Scientist: The starting design is a 75-residue minibinder against rubrerythrin from Syntrophomonadaceae.

Target sequence: MSSYEVSPQLISKIERIIDHDFEAMSLLAEVSEDIRDPTVRALITDIIGDEYGHVRFFTLLLASVTTIPVKTKMNEEYSVNLEEDNI

Starting binder: SEEELEEEVEEAFERIMERMKEQASEEMDEDSPGFKRFLEGLEADRKAFEKILKEKGPEAFIHPLKFMERKLGLN

A model of the two together, with the target as the first chain:
Amino acid sequence: MSSYEVSPQLISKIERIIDHDFEAMSLLAEVSEDIRDPTVRALITDIIGDEYGHVRFFTLLLASVTTIPVKTKMNEEYSVNLEEDNI
Amino acid sequence: SEEELEEEVEEAFERIMERMKEQASEEMDEDSPGFKRFLEGLEADRKAFEKILKEKGPEAFIHPLKFMERKLGLN
């Protein structure tokens, strides 16, 4: 099975992960404000940094899986012959 | 043209990375290991972005980058 993309469900799940990462960042920052122990605050900061890394990774994953089929349709004599001229 | 779209995608990617860097610096101490890992990840992400851009073309990024711009308040 050669899928160029993408179930919409896969895209939606990846987007939900990104949404959750942003929510986690916000909550972690709030939690950090209530914690005085500098070691624990540093651990929270590490977790926030990981969430930014996750967001960046999932953004690139979306691009990698959301590819519009590119080459055959854009090489062009065939598409001019078939779709554009018949319309 | 595709060359113009590629430039727009590259510029949008850089705006998104700079916005995340700004947010991260407000939330993390720049001396922290988490911030250092974030900065190192930016370089790897830029290289992955360039590879995907060459392999898939700029259209692959239109949706993901607009989604991220919305999340980061750039739109």
């Amino acid at each position: 099975m050669s899928s160029y993309e993408v179930s919409p469900q896969l895209i939606s799940k990846i987007e939900r992960i990104i949404d959750h990462d942003f929510e986690a960042m916000s909550l972690l920052a709030e939690v950090s404000e209530d914690i005085r122990d500098p070691t624990v605050r540093a651990l929270i900061t590490d977790i926030i940094g990981d969430e930014y890394g996750h967001v960046r990774f999932f953004t690139l994953l979306l691009a990698s899986v959301t590819t519009i089929p590119v080459k055959t349709k854009m090489n062009e004599e065939y598409s001019v012959n078939l779709e554009e001229d018949n319309i | 043209s595709e060359e113009e779209l590629e430039e727009e995608v590259e510029e949008a990617f850089e705006r998104i990375m700079e916005r995340m860097k700004e947010q991260a610096s407000e939330e993390m101490d720049e001396d922290s290991p988490g911030f250092k890992r974030f900065l190192e990840g930016l370089e790897a992400d830029r290289k992955a972005f360039e590879k995907i851009l060459k392999e898939k073309g700029p259209e692959a990024f239109i949706h993901p980058l607009k989604f991220m711009e919305r999340k980061l308040g750039l739109n």

How does it sit?

Colleague: Its three helices lie against a largely helical site. Binder helix 1 and the following loop gather around target Y52. Helix 2 runs from target D46 past R56 to S64, and helix 3 covers a greasy patch around target F22, with polar contacts to E15 and D19. Every structure and binding change here is computed, not measured.

Scientist: The first candidate is G41->E, in binder helix 2, where the glycine only grazes target R56. Is it predicted to be the better binder?

Colleague: Yes, predicted better, so it becomes the current lead. The glutamate forms a salt bridge with target R56, and binder E27 gains contact with target I48. Placing a negative charge beside the arginine probably explains the gain.

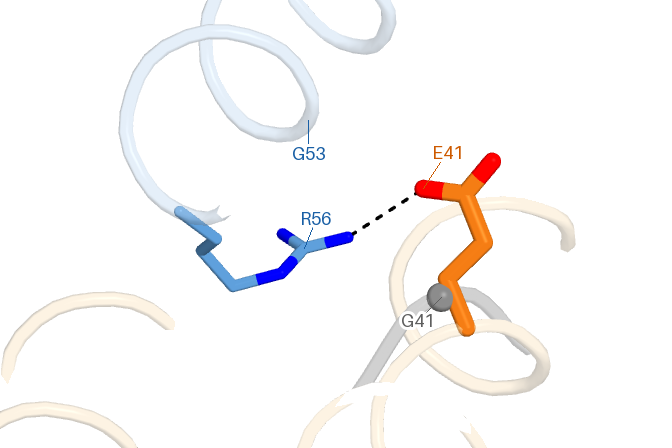
G41->E near target G53 and R56, with the old binder laid onto the new pose; in close-ups, old side chains are gray, new ones orange and target residues blue. Here and below, any dashes link polar atoms that lie close in one sampled model; the text counts only contacts that most of the models share.

Scientist: Binder D45, in helix 2, also bridges to target R56, while binder L65, in helix 3, brushes target T59. What happens if we go with D45->E and L65->V together?

Colleague: Predicted binding gets weaker than the current lead's. No reliable pose emerges, so there are no new contacts to read, and neither mutation can be blamed alone.

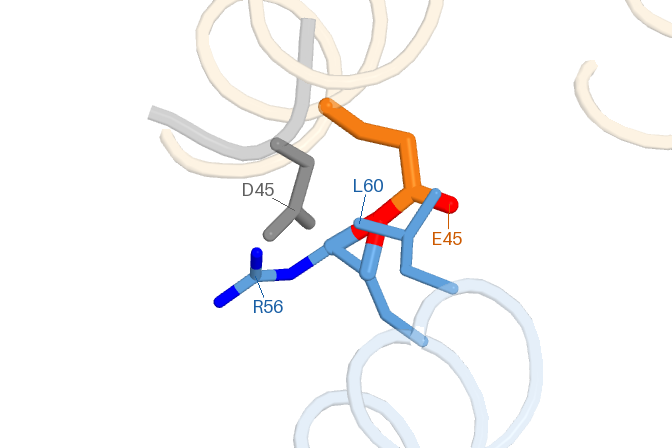
D45->E beside target R56 and L60.

Scientist: Binder M20, in helix 1, rests against target Y52 and R56. Predict the outcome of M20->R on complex formation.

Colleague: It is predicted to be strongly disfavored, and the binder's placement becomes uncertain. A plausible reason is that a greasy contact gives way to a positive charge next to the target's own arginine.

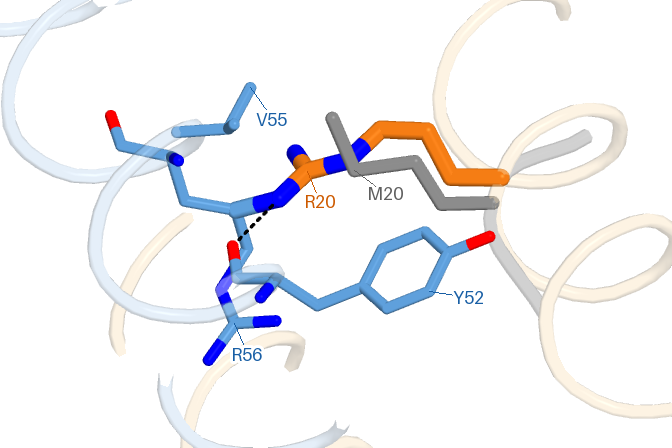
M20->R with target Y52, V55 and R56.

Scientist: Back to binder L65 and its slight touch on target T59. Would L65->Q alone count as affinity-maturing?

Colleague: No, it erodes predicted affinity. The glutamine finds no lasting partner on the target. Binder A24 gains a backbone hydrogen bond to target Y52, while binder E27 loses target I48. Those shifts explain little; perhaps leucine supports the binder's own packing.

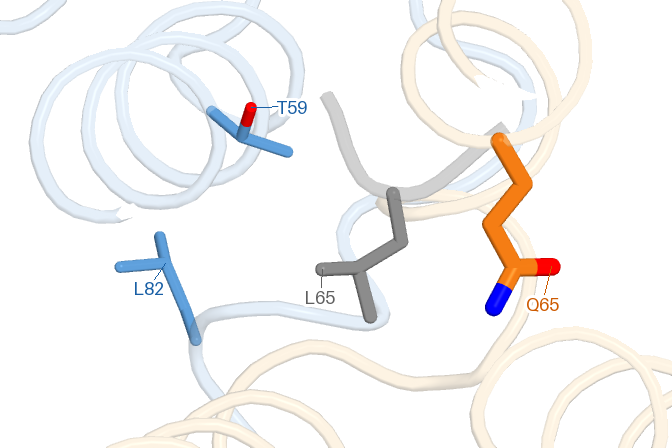
L65->Q with target T59 and L82.

Scientist: Binder Q23, in helix 1, hydrogen-bonds to target Y52. Pick the word for binding with Q23->I: stronger or weaker?

Colleague: Weaker, by prediction, and without a trustworthy pose. Isoleucine's side chain cannot hydrogen-bond to the tyrosine, which may be the cost.

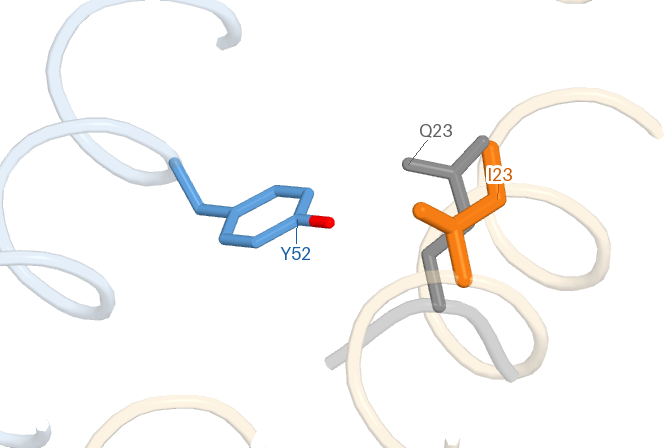
Q23->I beside target Y52.

Scientist: In binder helix 3, A60 lightly touches target A63 and T66, and M68 nestles among target F22, V55 and T59. Classify A60->V with M68->F: enhancing, neutral or detrimental?

Colleague: Severely detrimental to predicted affinity, with no dependable pose. Both mutations add bulk, and a rigid ring may not fit where flexible methionine does, but their effects can't be separated.

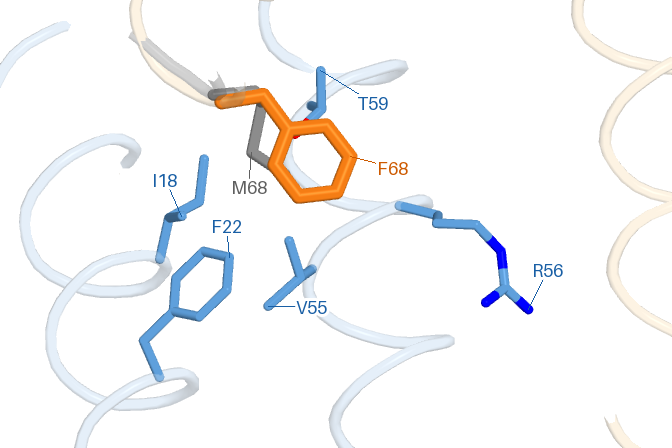
M68->F among target I18, F22, V55, R56 and T59.

Scientist: Now D45->T, replacing the binder aspartate that lies against target R56 and pairs with its charge. Is this candidate predicted to bind better?

Colleague: No, predicted comparable, so the current lead keeps aspartate. Threonine still lies against target R56 and hydrogen-bonds to it. A short polar side chain seems sufficient, perhaps because binder E41 already supplies a countercharge.

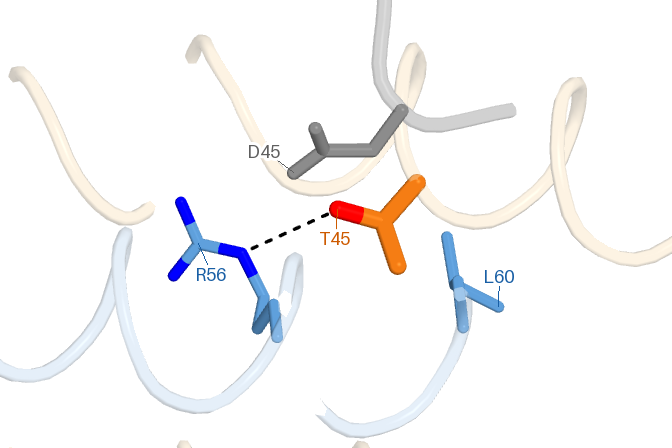
D45->T with target R56 and L60.

Scientist: Binder K56, in helix 2, touches target S64 and hydrogen-bonds to its backbone. What happens with K56->D?

Colleague: Binding is expected to weaken. The aspartate contacts target T67 instead, and new backbone hydrogen bonds, from binder A24 to target Y52 and binder A60 to target T66, don't compensate. Lysine's reach and ability to donate to a backbone carbonyl probably suit this end of the target helix.

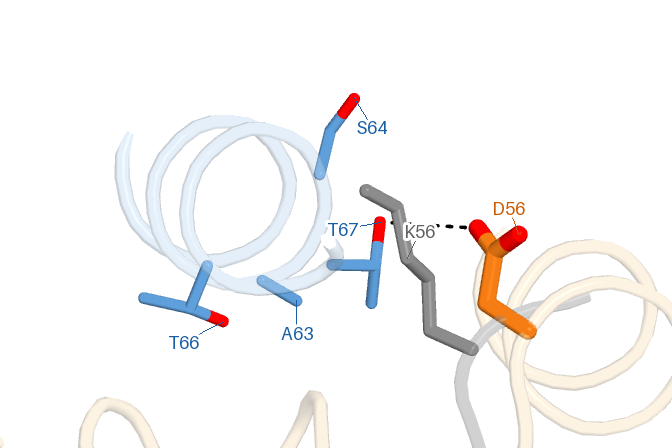
K56->D near target A63, S64, T66 and T67.

Scientist: Binder M28, in the loop after helix 1, lies on target T45 and G49. What does M28->Y do to complex formation?

Colleague: It is predicted to leave it about unaffected, and methionine stays. The tyrosine touches target T45, I48 and Y52, and binder F35 joins in on the first two. However, binder M20 loses target R56, and binder A24 loses its packing against target Y52. The ring seems to trade one set of contacts for another.

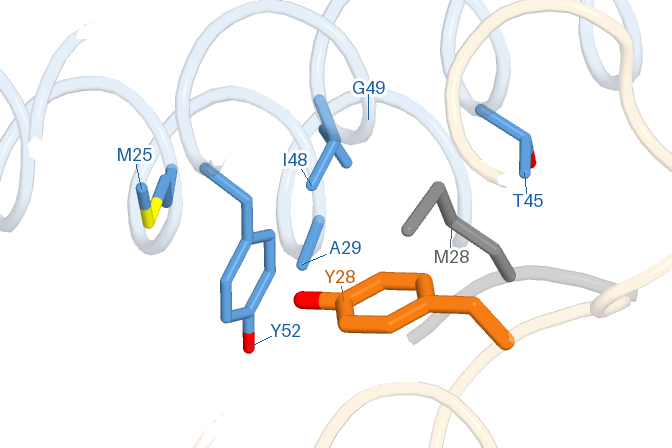
M28->Y among target M25, A29, T45, I48, G49 and Y52.

Scientist: Binder E27, in helix 1, contacts target I48 and Y52 and hydrogen-bonds to the latter. Would E27->Q mature affinity?

Colleague: Yes, predicted affinity rises, and this becomes the current lead. Glutamine keeps the hydrogen bond and settles against target M25 and A29, while binder A24 gains a backbone hydrogen bond to target Y52. A neutral amide is probably easier to bury among these nonpolar residues than a charge.

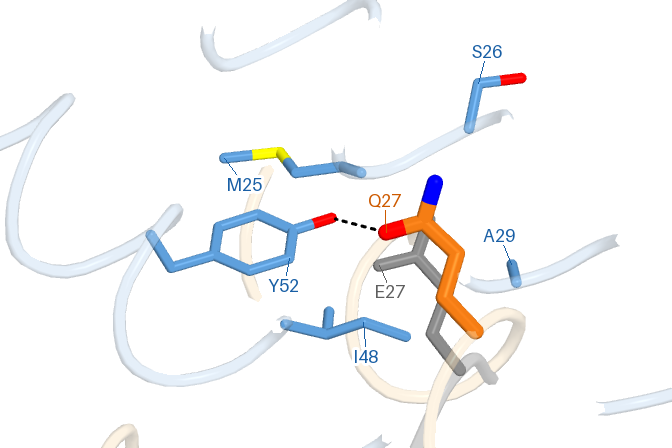
E27->Q with target M25, S26, A29, I48 and Y52.

Scientist: Next is Q23->L, again at the binder glutamine that hydrogen-bonds to target Y52. Stronger or weaker?

Colleague: Predicted weaker. Leucine only skims the tyrosine, though binder L42 picks up target R56. Both nonpolar replacements fall short, suggesting that the hydrogen bond matters here.

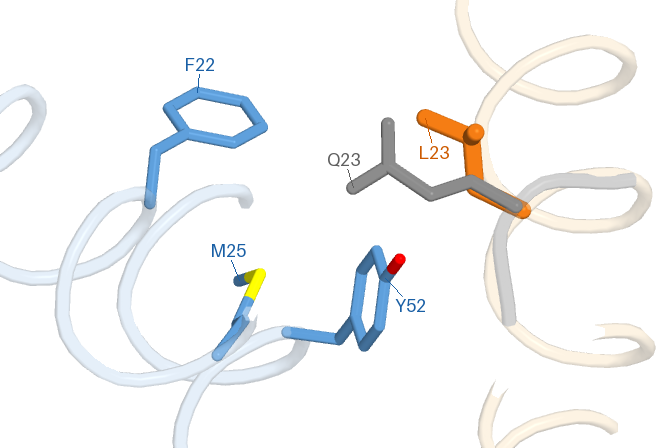
Q23->L near target F22, M25 and Y52.

Scientist: E41->D shortens the binder side chain that forms a salt bridge with target R56. How would you classify it?

Colleague: Neutral in the predictions, so glutamate stays. Aspartate makes the same bridge; binder L42 gains target R56, and binder M28 loses target Y52. Charge appears to matter more than length.

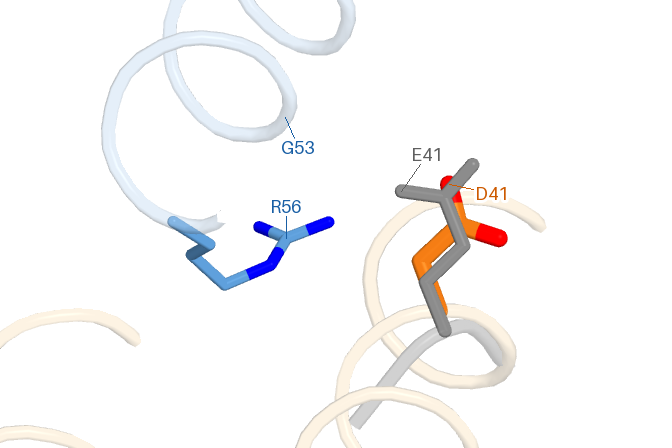
E41->D with target G53 and R56.

Scientist: Binder M17, in helix 1, leans on target R56. Is M17->W predicted to be the better binder?

Colleague: Yes, predicted better, and it is carried forward as the current lead. Tryptophan keeps target R56 and extends to T59 and L60. Its broad ring likely covers more nonpolar surface, and aromatic rings generally sit well against arginine.

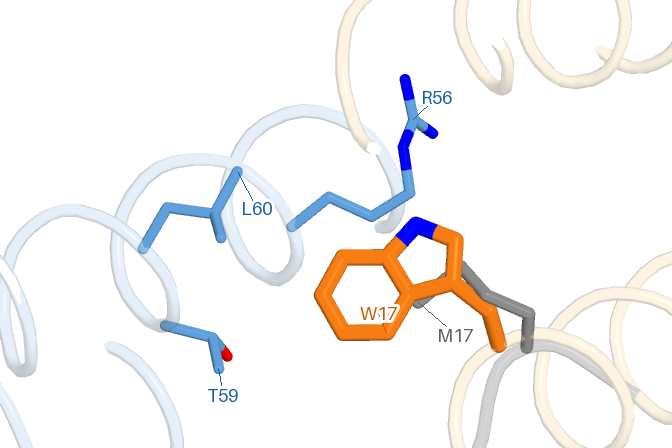
M17->W with target R56, T59 and L60.

Scientist: Binder H63, in helix 3, touches and hydrogen-bonds to target E15. What happens if we go with H63->F?

Colleague: Modelled binding gets weaker. Phenylalanine contacts target E15 and L62 but offers the acid no hydrogen bond, which is the likely penalty. Binder W17, I52 and K56 each lose a contact too.

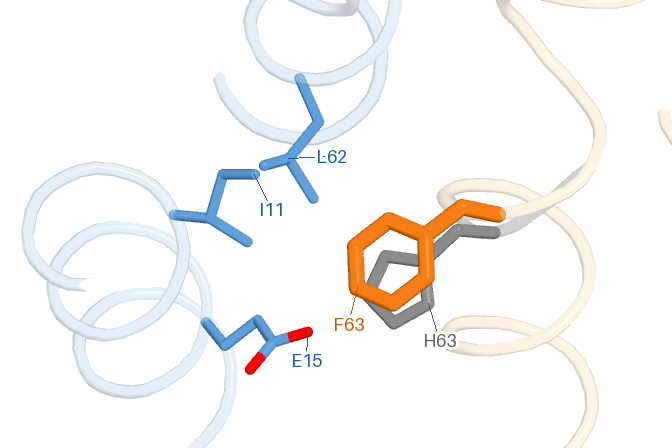
H63->F with target I11, E15 and L62.

Scientist: Binder G34, in helix 2, makes a backbone hydrogen bond to target D46, and binder P64, in helix 3, rests on target L62 and A63. Predict the outcome of G34->A with P64->I.

Colleague: Complex formation is predicted to be favored, and both enter the current lead. The alanine meets target T45 and D46, and the isoleucine meets target T59 and L62. Binder D45 gains target L60 and binder F67 gains target D19, although binder R37 loses its bridge to target D50 and packing around target Y52 thins. Added nonpolar contact and steadier helices could both help, but neither mutation can take the credit alone.

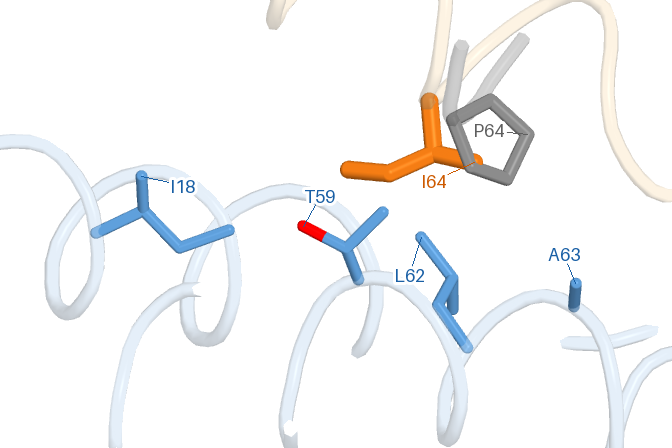
P64->I with target I18, T59, L62 and A63.

Scientist: Binder M28 now lies across target T45, I48 and G49. Would M28->K be affinity-maturing?

Colleague: No, predicted affinity falls sharply, and no convincing pose remains. Since methionine and tyrosine fare alike here, the likely trouble is burying a charge on this largely nonpolar patch.

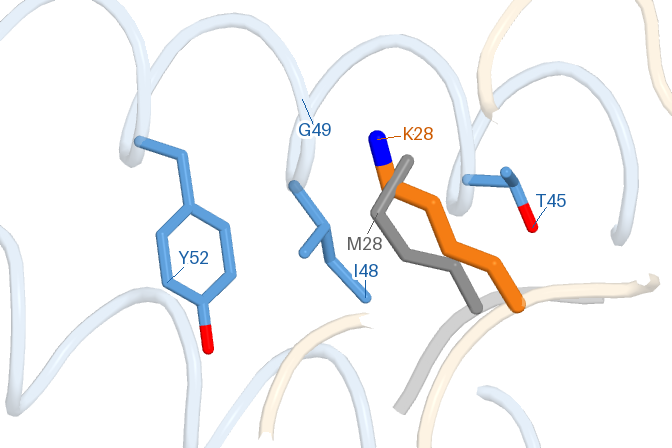
M28->K, laid onto the earlier design's pose, with target T45, I48, G49 and Y52.

Scientist: Which design comes out best overall?

Colleague: The one carrying M17->W, E27->Q, G34->A, G41->E and P64->I. It is predicted to bind far better than the start, with a confidently modelled interface.

Final binder: SEEELEEEVEEAFERIWERMKEQASEQMDEDSPAFKRFLEELEADRKAFEKILKEKGPEAFIHILKFMERKLGLN

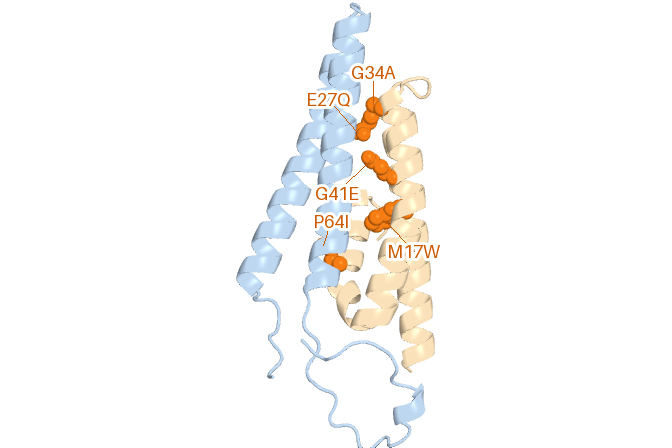
The final complex, with the target pale blue, the binder pale orange and side chains that differ from the start as orange spheres.

Scientist: So what does this target want from a binder?

Colleague: Around target R56, the predictions favor an acid at binder 41, a short polar residue at 45, tryptophan at 17 and methionine over arginine at 20. Around target Y52, they favor glutamines at binder 23 and 27, with a sizeable uncharged residue at 28 covering target T45 and I48. Histidine at binder 63 suits target E15, and lysine at 56 reaches the target backbone around S64 to T66. Alanine at binder 34 and isoleucine at 64 are supported as a pair. Binder F67, M68, K71 and L72 cover the patch around target I18 and F22, though none is tested alone.

The predictions argue against positive charges at binder 20 or 28, aspartate at 56, replacing the hydrogen-bonding residues at 23 or 63 with nonpolar ones, glutamine at 65, and enlarging 60 and 68 together.